# Mutating a nanobody at its interface with a CdiI domain protein

The target is a CdiI immunity protein domain-containing protein from Mycobacteriaceae.

Target sequence: MTGIDIDASEALTLYLKHYPGKNDTEFDAFYGTQSAQAARALVRELLDEAMSLRPDWSHMTLNDAGDFVEAEMHARHPELSPKALECIGNYYTYLMR

Starting nanobody sequence: EVKLVESGGGLVQPGGSLRLSCAASGFTSNFYVLGWYRQTPGKQRDLVADIGFFGGADYGDSVKGRFTISRDNTKNTVYLQMNSLKPEDTAVYYCAALYPSLGLEFYWGQGTQVTVSS

Structure prediction before any mutation:
């Protein structure tokens, strides 16, 4: 596990490809037995961080909050791709609608 | 341990109404999505309605305009108001809670029977 390079953007995008539907079969096939657990842990960490953010709901619509979450996650994780950030925003807005 | 307890099912005549309730306990944070599914023998569970944390609701096509989902986050409870009931609404109704970790892991209640017949 330590020393295995897992690209956060790739893992997020693949995990969330059909969200709110699952993509476990494709995700597991891509990473294989050894790496899939670590990749899920990284995705979980990033998604939990996104859900910990606190948009100013008194001034934001749901879409504004999604944009805020994407921008804040980008600031914290500059390596995340635009597609991965969009996946995070969609995850957030689905749960918080 | 998460527990979902449904109530409010029963026998009702066509055109009648029922209100289902589901109390969720044993979870230390709010569920982000709560919902109702229904199942007839030999078939898969079908979405009836779900509702996001702030009350954004989605409905199955066959129940739009007749059913209303709502939630009370202070009681960790979800409701389904079912109006204009039809015989095809007869099913076991299951409360569902979507746990947000890593995807769609539904927690299910035991189910409550709704029967619509004259």
């Amino acid at each position: 596990m330590t020393g295995i390079d897992i690209d956060a953007s790739e893992a997020l995008t693949l995990y969330l490809k059909h969200y709110p539907g699952k993509n476990d079969t494709e995700f597991d096939a891509f990473y294989g037995t050894q790496s899939a657990q670590a990749a899920r842990a990284l995705v979980r960490e990033l998604l939990d961080e996104a859900m910990s953010l606190r948009p100013d709901w008194s001034h934001m619509t749901l879409n504004d909050a999604g944009d805020f979450v994407e921008a804040e996650m980008h600031a914290r994780h500059p390596e995340l791709s635009p597609k991965a950030l969009e996946c995070i925003g969609n995850y957030y807005t689905y749960l918080m609608r | 341990e998460v527990k979902l307890v449904e109530s409010g099912g029963g026998l009702v005549q066509p055109g009648g109404s029922l209100r289902l309730s589901c109390a969720a306990s044993g979870f230390t944070s709010n569920f982000y999505v709560l919902g109702w599914y229904r199942q007839t023998p030999g078939k898969q569970r079908d979405l009836v309605a779900d509702i996001g944390f702030f009350g954004g609701a989605d409905y199955g096509d066959s129940v739009k305009g007749r059913f209303t989902i709502s939630r009370d986050n202070t009681k960790n409870t979800v409701y389904l108001q079912m109006n204009s009931l039809k015989p095809e609404d007869t099913a076991v109704y299951y409360c569902a809670a979507l746990y947000p970790s890593l995807g769609l892991e539904f927690y299910w209640g035991q189910g409550t029977q709704v029967t619509v017949s004259s």

All structures here are computed models, and all binding outcomes are predictions drawn from them, not measurements.

## CDR2 and the target's C-terminus

The first variant changes D to T at position 50 of the binder, numbered sequentially along the chain. D50 sits in CDR2 and forms a salt bridge with R97, the target's last residue. With this mutation, the predicted association deteriorates sharply, so the starting sequence remains the working design. The variant has no reliable pose to inspect, but threonine is uncharged, and losing the salt bridge is the likely cost.

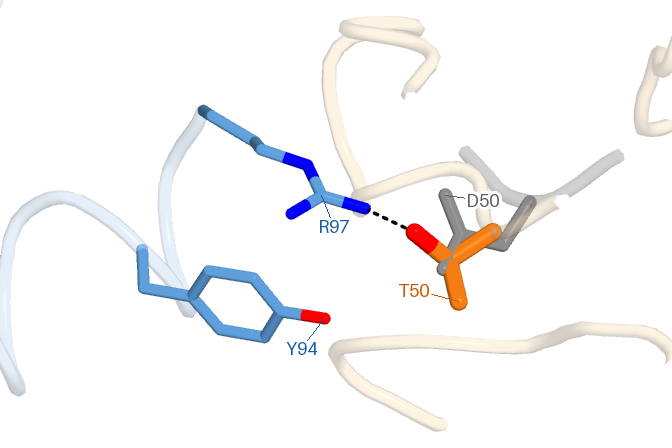
D to T at position 50 near target Y94 and R97, with the old side chain in gray, the new one in orange and target residues in blue. These views use one predicted model apiece and draw its polar contacts as dashes; the discussion ignores those that don't recur across predictions.

Next comes G to Y at position 56, where the glycine backbone hydrogen-bonds to target R97. This mutation is predicted to weaken binding greatly and is dropped. The new contacts are uncertain. Glycine takes little room and allows unusual backbone angles, and the loop may need either property.

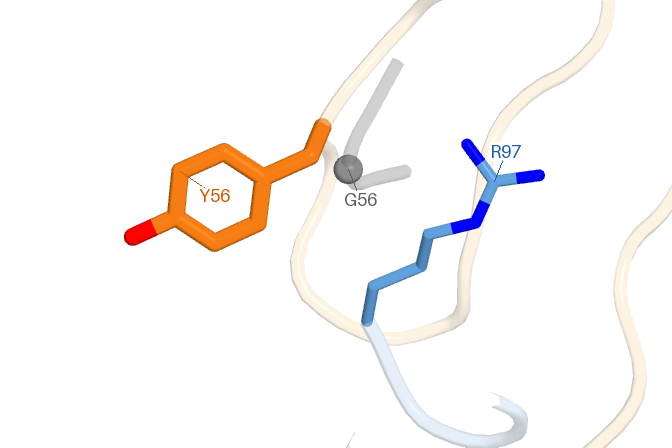
G to Y at position 56, beside target R97.

Now consider G to Q at position 52, where glycine only grazes target L95 and R97. When introduced into the working design, glutamine impairs predicted binding and is not kept. The model cannot place this variant with confidence. A glycine with little contact may still sit where there is no room for a side chain.

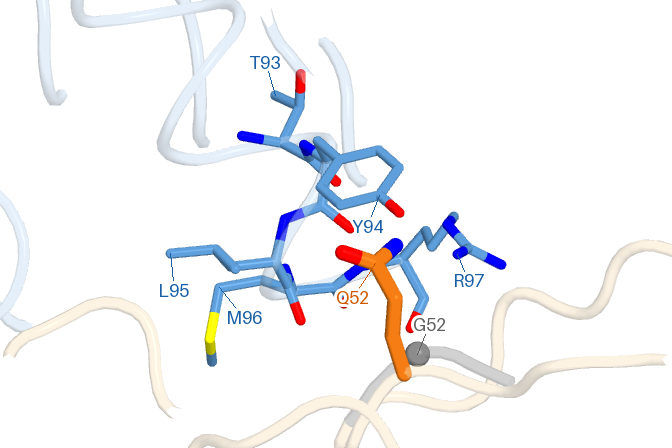
G to Q at position 52, laid onto the working design's pose, with target residues T93 through R97.

Changing G to W at position 52 puts the largest side chain at that same site of light contact with target L95 and R97. Tryptophan is predicted to be detrimental to binding, and glycine stays. No dependable pose emerges, but a penalty for both a polar and an aromatic residue suggests crowding or a distorted backbone.

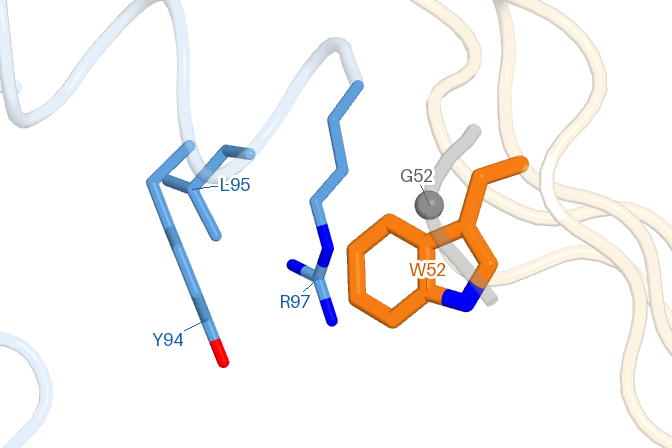
G to W at position 52, near target Y94, L95 and R97.

Another variant changes G to R at position 56, replacing the glycine whose backbone bonds to target R97. With arginine, the modeled association deteriorates, and the working design is unchanged. Its contacts cannot be read reliably. Losing glycine may again be the cause, perhaps along with repulsion between the two arginines.

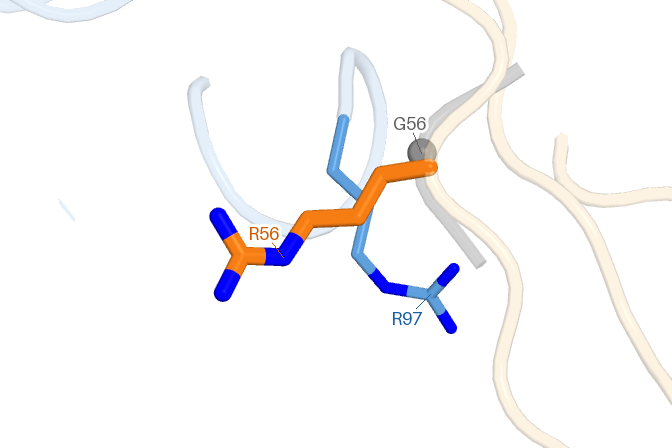
G to R at position 56, beside target R97.

The mutation D to I at position 50 replaces the salt-bridge partner of target R97 with a hydrophobic residue. It is computed to weaken binding severely and is set aside. The pose is again unresolved. Isoleucine and threonine both lack the charge, which supports a role for the salt bridge, although their shared branching near the backbone could also matter.

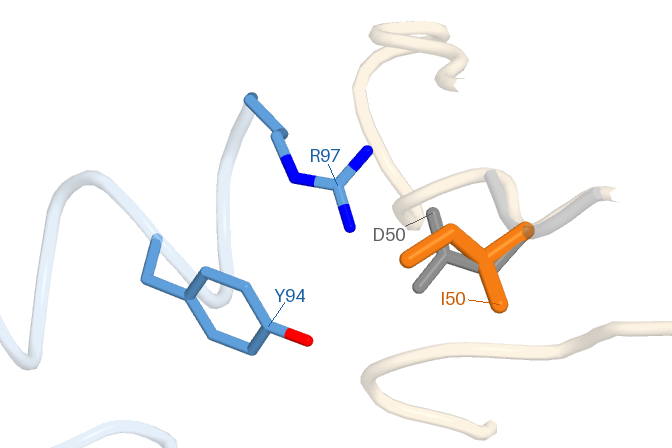
D to I at position 50, laid onto the working design's pose, with target Y94 and R97.

Changing G to D at position 52 adds an acid where glycine brushes target L95 and R97. Once introduced, aspartate strongly impairs predicted binding, so it is not carried forward. There is no trustworthy pose to explain why. It fares worse than the much larger tryptophan, so the cost of burying a charge may add to any crowding.

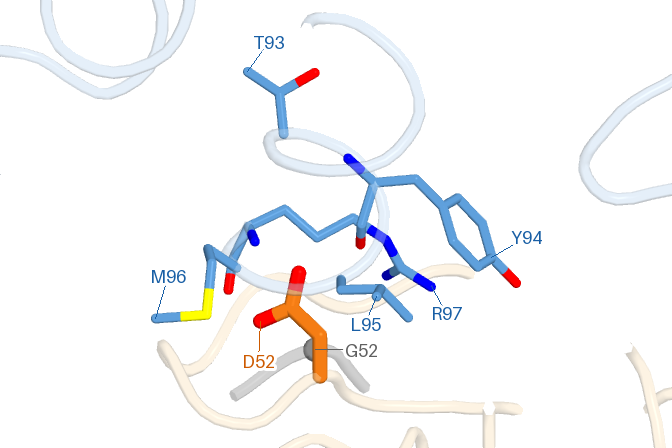
G to D at position 52, overlaid on the working design's pose, with target residues T93 through R97.

The next variant changes F to R at position 54. F54 rests against target W57 and M96, and its backbone hydrogen-bonds to that of target R97. Arginine is predicted to be beneficial for binding, and this variant becomes the working design.

R54 keeps all those contacts and also packs against target R97, while binder E105 in CDR3 gains contact with target K22. Arginine's long stem and flat tip can plausibly stand in for a ring while reaching more of the target.

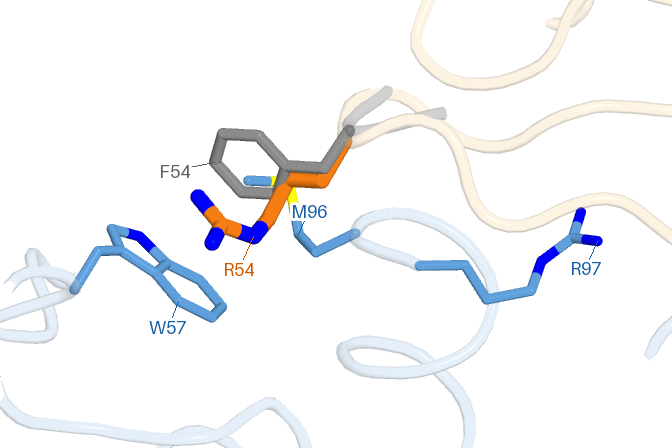
F to R at position 54, with target W57, M96 and R97.

With R54 in place, consider F to Y at position 53. F53 lies against target M96 and shares a backbone hydrogen bond with target L95. With tyrosine, the predicted association seems to hold, and the working design retains F53.

Y53 makes the same contacts, suggesting that its hydroxyl is tolerated but adds little. Elsewhere, binder L104 gains contact with target Y91, and binder E105 loses both its packing on target K22 and its proximity to the like-charged target D24.

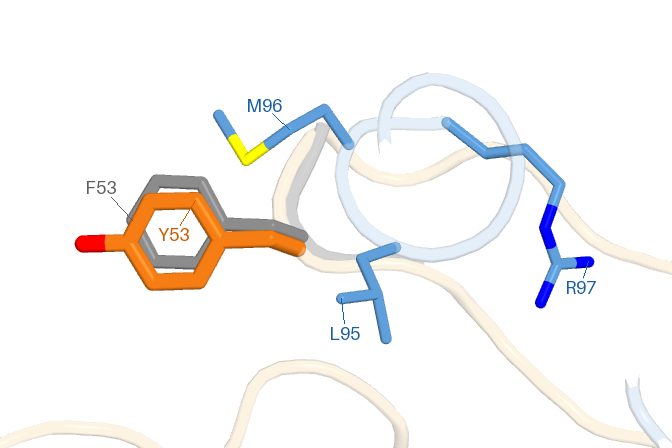
F to Y at position 53, with target L95, M96 and R97.

Next is G to F at position 56. In the working design, G56 hydrogen-bonds to target R97, including from backbone to backbone. Phenylalanine is predicted to weaken binding greatly and is dropped.

F56 keeps the bond between backbones and packs against target R97, while binder E105 loses contact with target K22. These changes do not explain so large a loss. Since tyrosine, arginine and phenylalanine all fare worse, glycine's small size or backbone freedom probably matters.

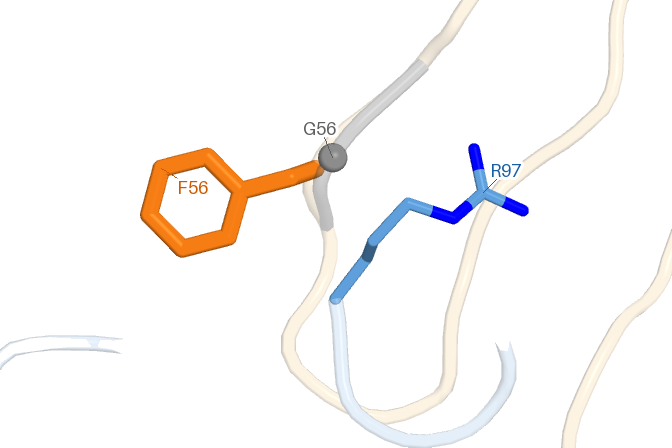
G to F at position 56, beside target R97.

## CDR1, CDR2 and CDR3 across the target's surface

In CDR1, the mutation V to M at position 33 replaces a residue nestled against Y94 and L95 on a target helix. When introduced, methionine impairs modeled binding, and valine stays. M33 only skims target Y94, L95 and R97, and binder E105 loses contact with target K22. Compact valine probably fits this helix surface better than a long, flexible chain.

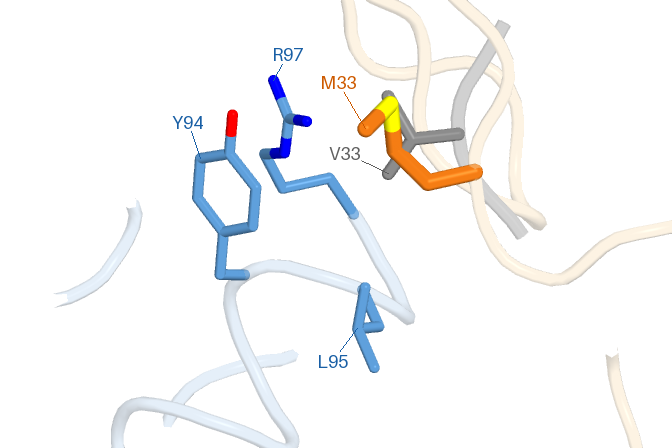
V to M at position 33, with target Y94, L95 and R97.

In CDR3, consider L to F at position 104, where the working design's leucine contacts target Y19. This mutation is predicted to be roughly neutral for binding, and leucine is retained. F104 reaches target Y15 and L16 as well as Y19. The site appears to have room for a ring, but touching more residues brings no evident gain.

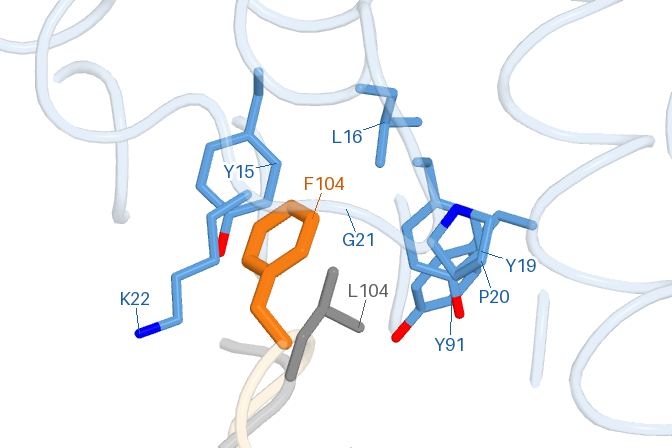
L to F at position 104, with target Y15, L16, Y19 through K22, and Y91.

Back in CDR2, G to W at position 55 alters a residue whose backbone hydrogen-bonds to that of target R97. With tryptophan, the computed association deteriorates sharply, and the mutation is discarded. The model settles on no convincing arrangement. A bulky residue may disturb the turn beside the target's terminus, though one substitution cannot separate added bulk from lost flexibility.

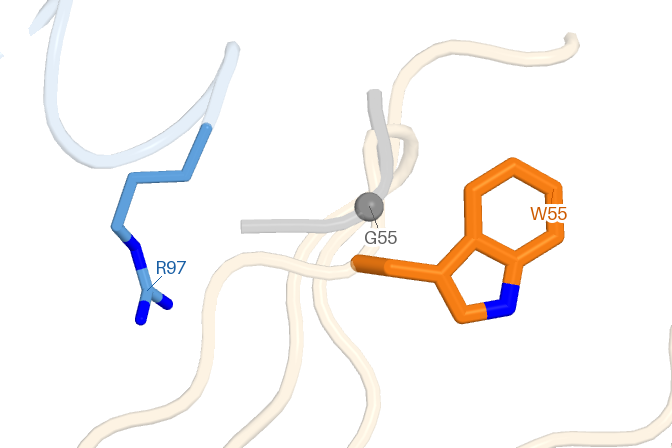
G to W at position 55, beside target R97.

Another variant changes Y to D at position 99, a CDR3 residue with no consistent target contact. Aspartate is predicted to strengthen binding, and D99 joins R54 in the working design.

D99 makes no steady contact either, but binder F106 now packs against target P20. Direct contacts at position 99 do not explain the gain, which may come from a shift in how CDR3 sits.

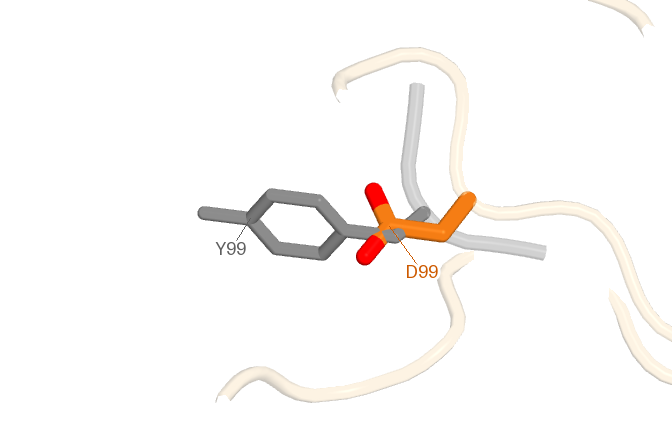
Y to D at position 99, with no target residue close enough to be drawn.

Now take Y to N at position 32 in CDR1. Y32 lies across target M51, L95 and M96. In the working design, asparagine impairs predicted binding and is not kept. N32 retains only a glancing contact with target L95, so a short polar side chain probably cannot cover this hydrophobic patch as the ring does.

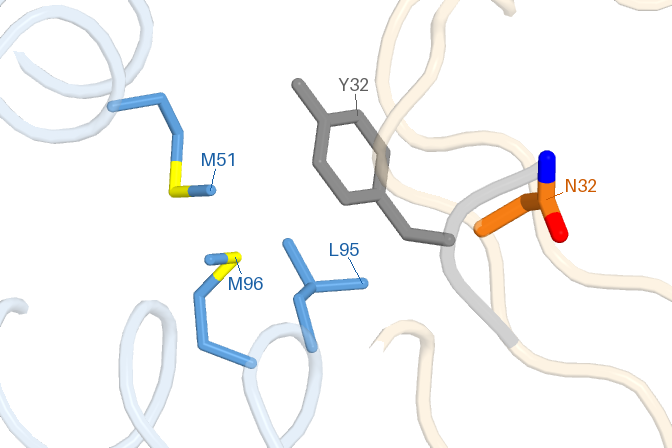
Y to N at position 32, with target M51, L95 and M96.

The mutation G to D at position 52 returns, now alongside R54 and D99. Here G52 lightly touches target Y94, L95 and R97. Aspartate is predicted to be highly detrimental to binding, and glycine stays. The pose is uncertain, but a large penalty in both backgrounds suggests a local problem of space and charge.

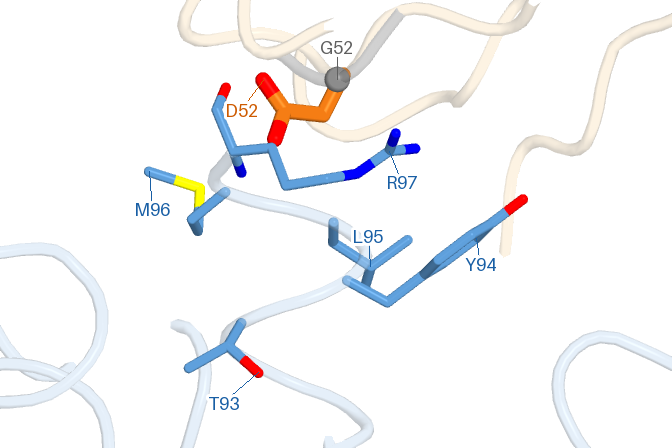
G to D at position 52, superimposed on the working design's pose, with target residues T93 through R97.

## The whole interface

The best design overall carries F to R at position 54 and Y to D at position 99. It is predicted to bind far better than the starting nanobody, with moderate confidence in the modeled interface.

Final sequence: EVKLVESGGGLVQPGGSLRLSCAASGFTSNFYVLGWYRQTPGKQRDLVADIGFRGGADYGDSVKGRFTISRDNTKNTVYLQMNSLKPEDTAVYYCAALDPSLGLEFYWGQGTQVTVSS

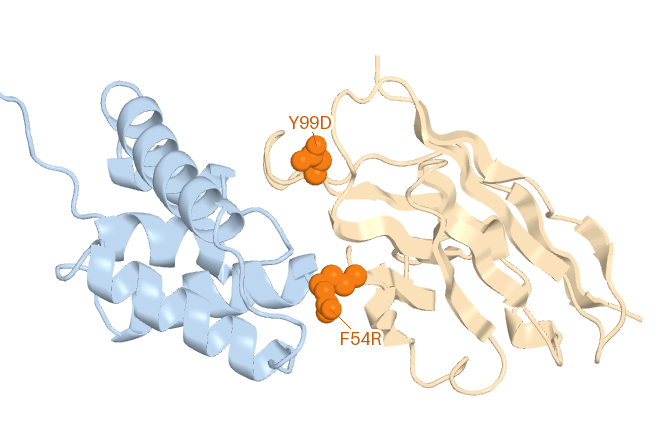
The final complex, with the target in pale blue, the binder in pale orange and the side chains that differ from the start as orange spheres.

The predictions favor a binder that holds the target's C-terminal R97 with CDR2. Aspartate at binder position 50 supplies a salt bridge to it and, in the final model, a hydrogen bond to target Y94. Binder positions 54 to 56 bond to the terminal residue through their backbones. Arginine is preferred over phenylalanine at 54, and glycine over every replacement tried at 52, 55 and 56.

Against the target's M51, Y94, L95 and M96, the models favor tyrosine at binder position 32, compact valine at 33, and either phenylalanine or tyrosine at 53. In CDR3, leucine and phenylalanine serve about equally at 104, and aspartate is preferred over tyrosine at 99, probably through an indirect effect. Binder P100, E105 and F106 also contact the target, but no variant tests them.

The predictions argue against removing the binder's acid at 50, putting a small polar residue at 32, lengthening the side chain at 33, or adding side chains to the three CDR2 glycines.